Side-chain chemistry at a nanobody interface with HndB

The site considered here on HndB, a subunit of a bacterial NADP-reducing hydrogenase, mixes nonpolar side chains with charged ones across helices and adjoining loops. A binder must cover the nonpolar surface while leaving the charges in water or supplying them with hydrogen bonds. All structures and binding effects described here are predicted by computation; none is measured.

Target sequence: MPTVKSLDDLRKIKEQAMQKREIKTASGQAQVTVAMGTCGIAAGARETMKAVLETIEADQLQGIVVTQTGCIGLCEWEPIVQVTIGDQPKVTYGKVTPERAQQILKEHVVGGQVVKNLVVPA

Starting nanobody: QLQLVESGGGLVQAGGSLRLSCTASGSDYNLGWFRQGPGKEREFVAVIFLRSGSTYYVDSVKGRFTISRDNAKNTLYLQMNSLKSEDTAVYYCAAVSVRKLGFSYWGKGTRVTVSS

Numbering is sequential along each chain and follows no antibody scheme. Initially, binder Phe49 lies against target Leu61 and Val110, binder Phe34 and Phe103 cover target Gly111, and binder Phe44 and Val58 meet target Glu107. Each step is compared with the parent sequence, meaning the best design so far.

The first step combines S52D and Y56I. Binder Ser52 hydrogen-bonds to target Asp59, while Tyr56 rests against target Lys106 and Glu107 and hydrogen-bonds to the latter. The result is a large predicted loss, with no reliable model of the complex. Repulsion between carboxylates and removal of the ring are both plausible causes.

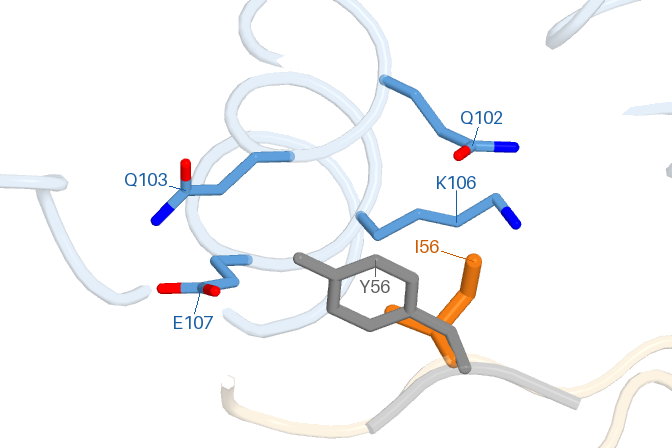
Y56I laid onto the parent's pose near target Lys106 and Glu107, with the old side chain gray, the new one orange and target residues blue. These views use one predicted model apiece and draw its polar contacts as dashes; the text counts only contacts that most of the models share.

S54M replaces another binder serine that hydrogen-bonds to target Asp59. This variant is predicted to bind far more weakly, and its placement is uncertain. Methionine may be too long for the space beside the aspartate.

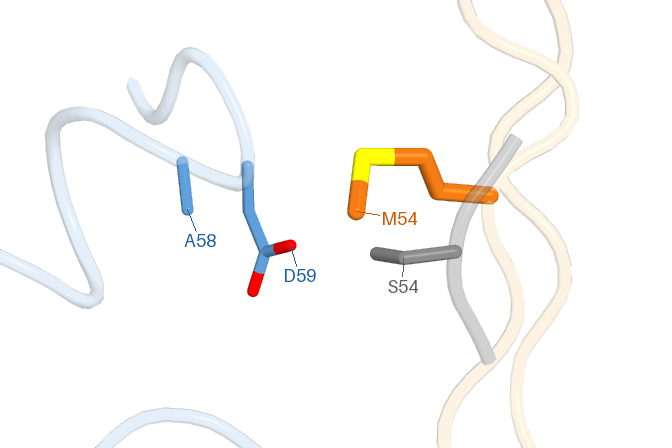
S54M beside target Ala58 and Asp59.

L101Y and F103L come together. Binder Leu101 contacts target Gly63 and Val109, and Phe103 contacts target Val110 and Gly111. The pair gives a predicted loss. In a shifted pose, Tyr101 spreads over more of the target and hydrogen-bonds to the backbone at Gly28 and Gln62, but Leu103 finds no stable partner and binder Val58 leaves target Glu107. The added contacts apparently fail to repay those given up.

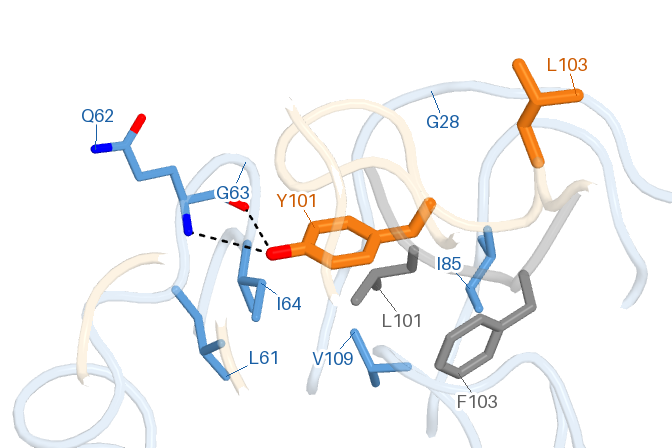
L101Y and F103L, with the old binder laid onto the new pose, near target Gly28, Gln62, Gly63 and Val109.

F49Y adds a hydroxyl to the binder ring that lies among target Asp59, Leu61, Lys106 and Val110. Predicted binding is far weaker, and no trustworthy pose emerges. The hydroxyl probably crowds this partly nonpolar patch, or loses its water without gaining a partner.

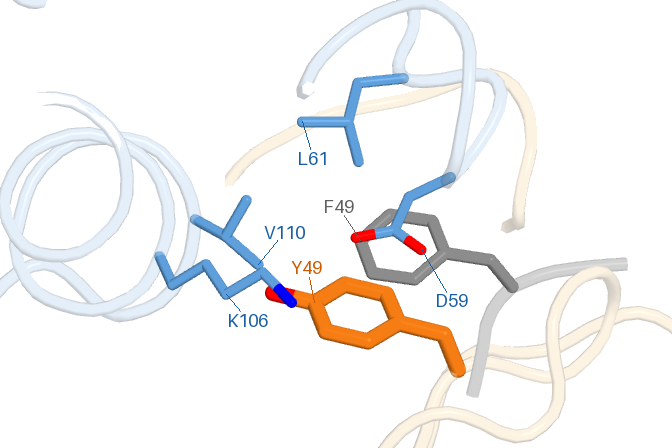
F49Y among target Asp59, Leu61, Lys106 and Val110.

The next step pairs F49Y with Y56G, altering that same ring and removing the one against target Lys106 and Glu107. A large predicted loss follows, leaving the complex unresolved. Since F49Y alone does comparable damage, the glycine's share is unknown.

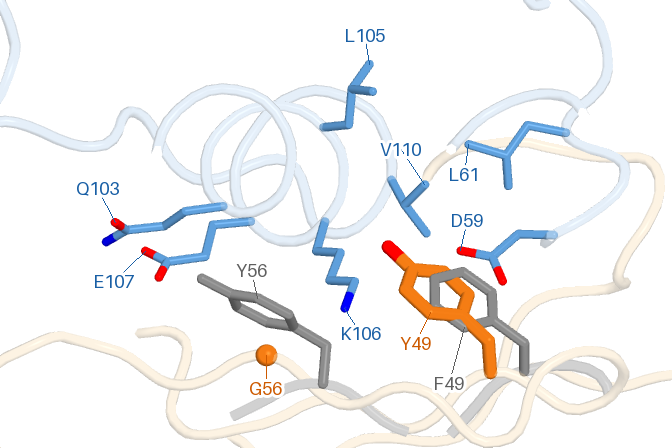
F49Y and Y56G near target Asp59, Leu61, Lys106, Glu107 and Val110.

Y56N and L101K change the binder's contacts with target Lys106 and Glu107 and with target Gly63 and Val109, respectively. The variant is predicted to bind far more weakly and cannot be placed with confidence. Lost aromatic packing and a charge on nonpolar surface could each contribute.

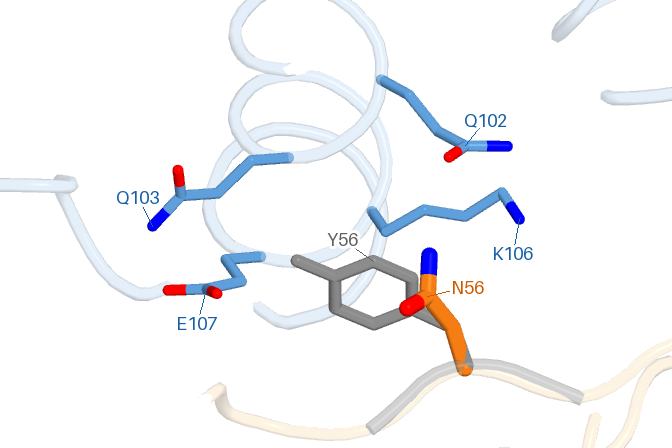
Y56N laid onto the parent's pose near target Gln103, Lys106 and Glu107.

Y56N alone isolates the tyrosine that meets target Lys106 and Glu107. The predicted loss is again large. Asn56 still hydrogen-bonds to target Glu107 and touches Gln103 and Lys106, but the binder shifts, making new contacts elsewhere while its Val58 loses target Glu107. A hydrogen bond here therefore seems insufficient without the reach and surface of the ring.

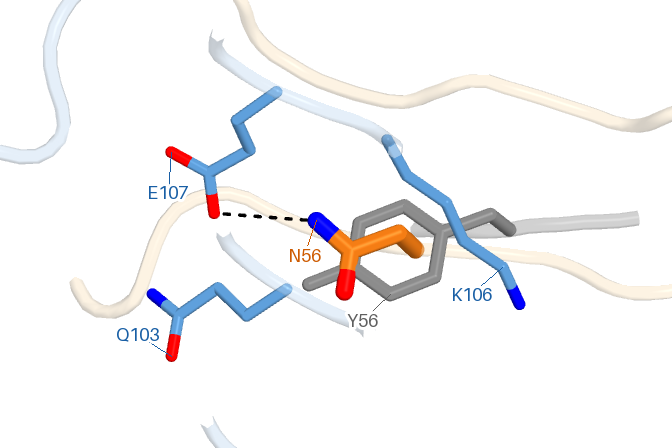
Y56N beside target Gln103, Lys106 and Glu107.

G102L adds a side chain where the binder only grazes target Val110. This design is predicted to bind more tightly and becomes the parent sequence. Leu102 reaches target Ile85, and neighboring Leu101 gains contact with target Ile64, so extended nonpolar packing is a plausible explanation in this background.

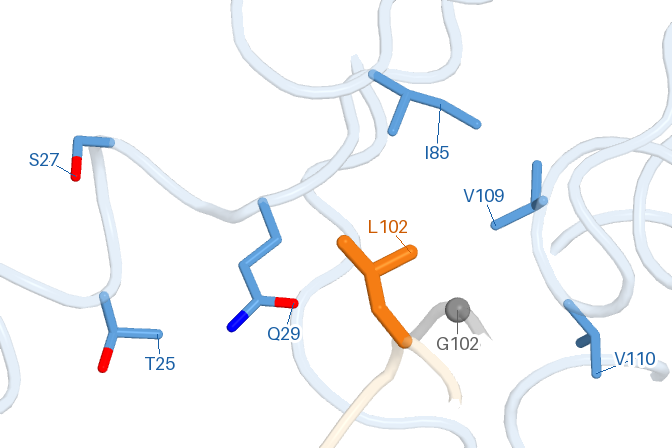
G102L near target Ile85, Val109 and Val110.

F49Y is now made alongside Leu102, with the original ring still against target Asp59, Leu61, Lys106 and Val110. Once more there is a large predicted loss and no dependable pose, suggesting that the intolerance of the hydroxyl is local.

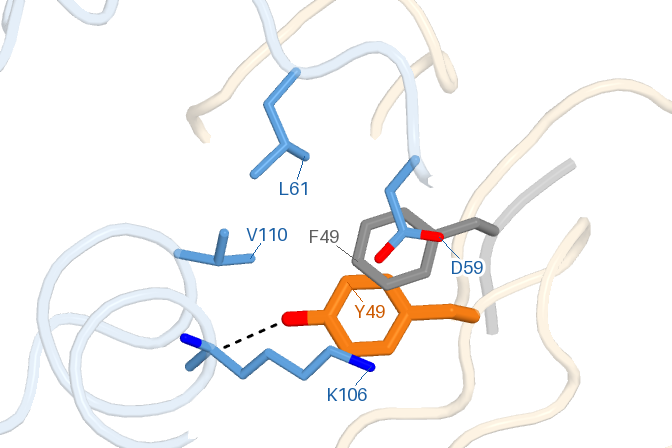
F49Y with target Asp59, Leu61, Lys106 and Val110.

K100F replaces a binder lysine that only brushes target Gln62. The variant is predicted to bind far more weakly, with no settled arrangement on the target. So faint an original contact does not explain the size of the effect.

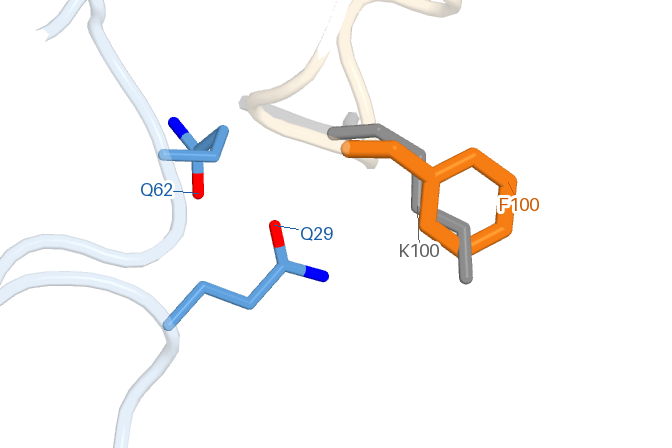
K100F laid onto the parent's pose near target Gln29 and Gln62.

Y56N returns in the Leu102 background, removing the ring from target Lys106 and Glu107. Binding is again predicted to be far weaker, this time without a credible pose. The result supports the inference that the ring helps seat the binder.

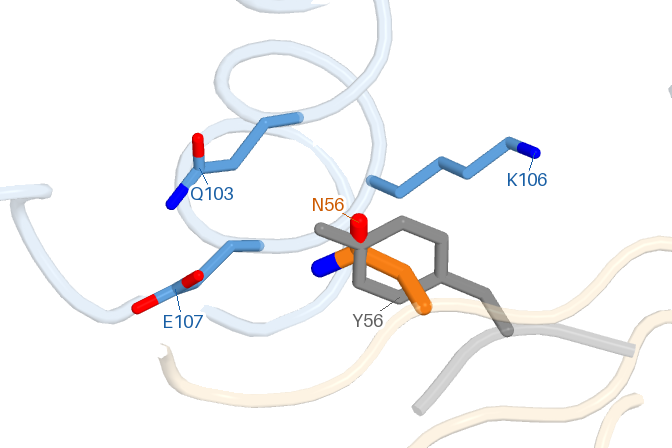
Y56N near target Gln103, Lys106 and Glu107.

K100Y puts tyrosine in place of the lysine that skims target Gln62. It brings a large predicted loss, although Tyr100 lies against target Ser27. Given the phenylalanine result, this binder position may disfavor rings or benefit from a flexible, positive side chain.

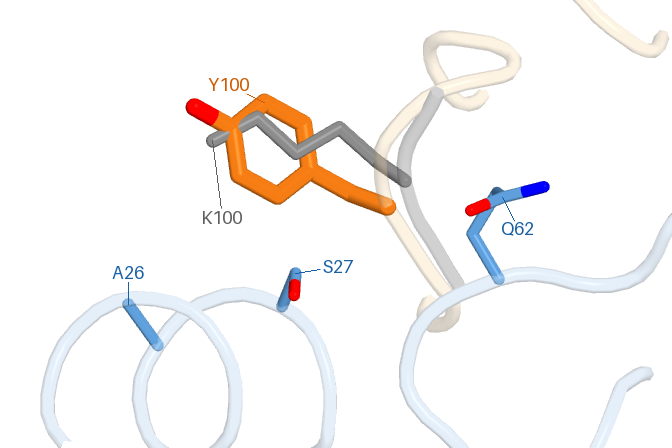
K100Y near target Ala26, Ser27 and Gln62.

S52R exchanges the serine hydrogen-bonded to target Asp59 for a long cation. The design is predicted to bind far more weakly. Arg52 forms no salt bridge with the aspartate and only skirts target Ala58 and Gln60, probably because it overshoots a partner that serine reaches directly.

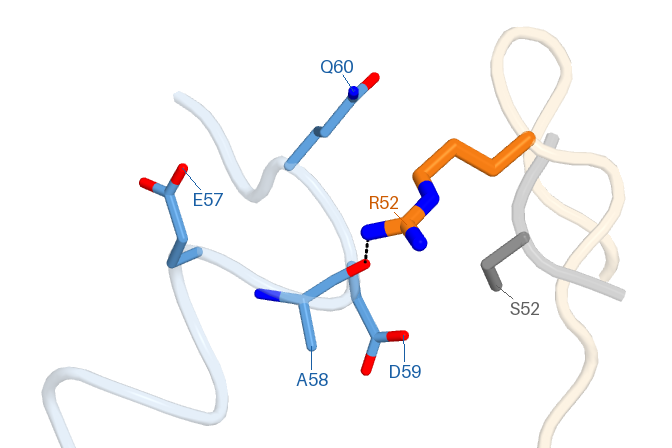
S52R beside target Ala58, Asp59 and Gln60.

S52K places lysine at the same contact with target Asp59. This too is a large predicted loss, with Lys52 making only glancing contact with target Ala58. Short-range fit appears to matter more here than complementary charge.

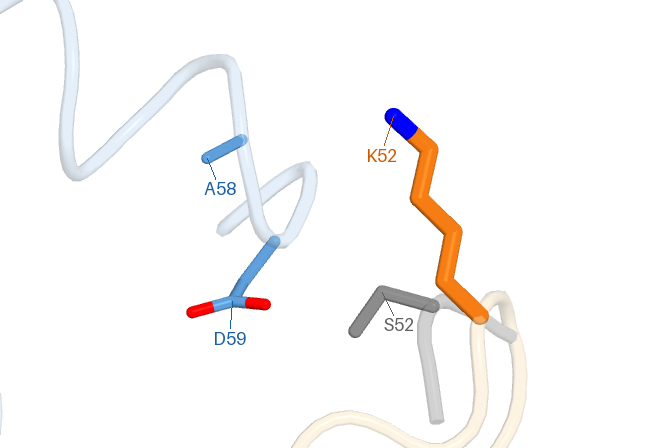
S52K beside target Ala58 and Asp59.

R99N shortens and neutralizes a binder residue in marginal contact with target Gln62. A predicted gain results, and the substitution joins the parent sequence. Asn99 touches the glutamine just as lightly, so the contacts do not account for the improvement.

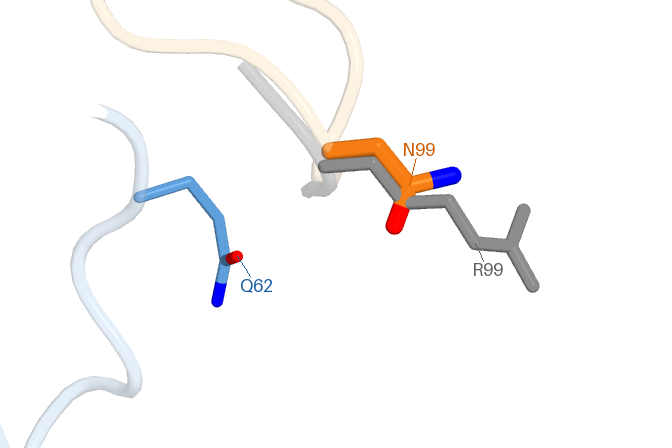
R99N near target Gln62.

S54G and L102G together remove the hydroxyl bonded to target Asp59 and the leucine now resting on target Gly28 and Ile85. The variant is predicted to bind more tightly, and both substitutions are carried forward. Gly54 scarcely meets the aspartate, Gly102 has no persistent partner, and binder Leu101 loses target Ile64, so the contacts offer no explanation. Because leucine was favored at 102 earlier, Gly54 may supply the gain by relaxing its loop, but no variant isolates it.

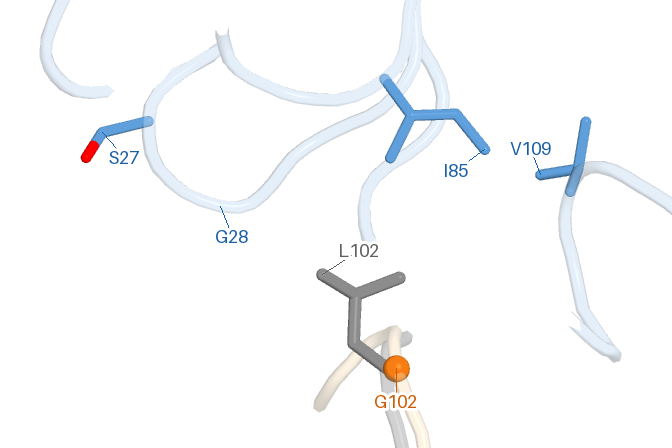
L102G near target Ser27, Gly28, Ile85 and Val109.

K100R keeps the positive charge at the binder position that lightly touches target Gln62. Predicted binding is essentially unchanged, and the parent sequence retains lysine. Arg100 makes the same faint contact, while binder Phe44 adds packing against target Gln113. This tolerance fits a preference for a flexible cation at 100.

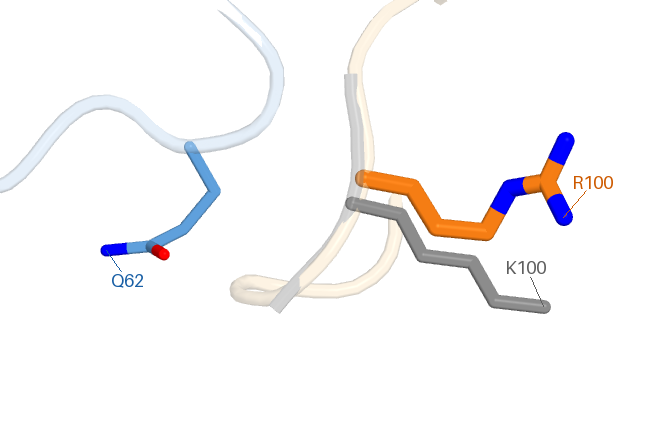
K100R near target Gln62.

The best design in the series differs from the start by S54G and R99N, position 102 having returned to glycine. It is predicted to bind far more tightly than the starting nanobody, and its interface is modelled with confidence.

Final sequence: QLQLVESGGGLVQAGGSLRLSCTASGSDYNLGWFRQGPGKEREFVAVIFLRSGGTYYVDSVKGRFTISRDNAKNTLYLQMNSLKSEDTAVYYCAAVSVNKLGFSYWGKGTRVTVSS

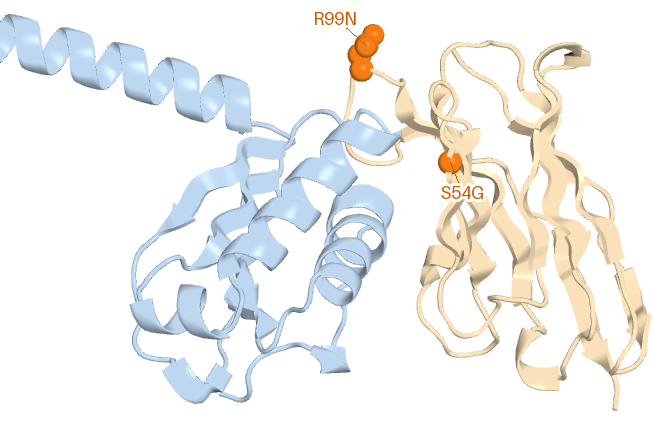
The final complex, with the target pale blue, the binder pale orange and the side chains that differ from the start as orange spheres.

The predictions favor a binder centered on phenylalanine at 49, against target Leu61 and Val110, and tyrosine at 56, which lies along target Lys106 and Glu107 and hydrogen-bonds to the glutamate. Binder Phe34, Phe44, Arg51 and Val58 add contacts but are never varied. Leu101 and Phe103, which cover target Val109 and Val110, are preferred as a pair to tyrosine and leucine. Beside target Asp59, small binder residues fare best: a hydrogen-bonding serine at 52, and glycine or serine at 54. At the rim, the models prefer asparagine to arginine at 99 and accept lysine or arginine at 100, while leucine at 102 helps in one background but is dispensable.

The changes to avoid, on these predictions, are a hydroxyl on the ring at 49, loss of the ring at 56, long side chains at 52 or 54, and aromatic residues at 100.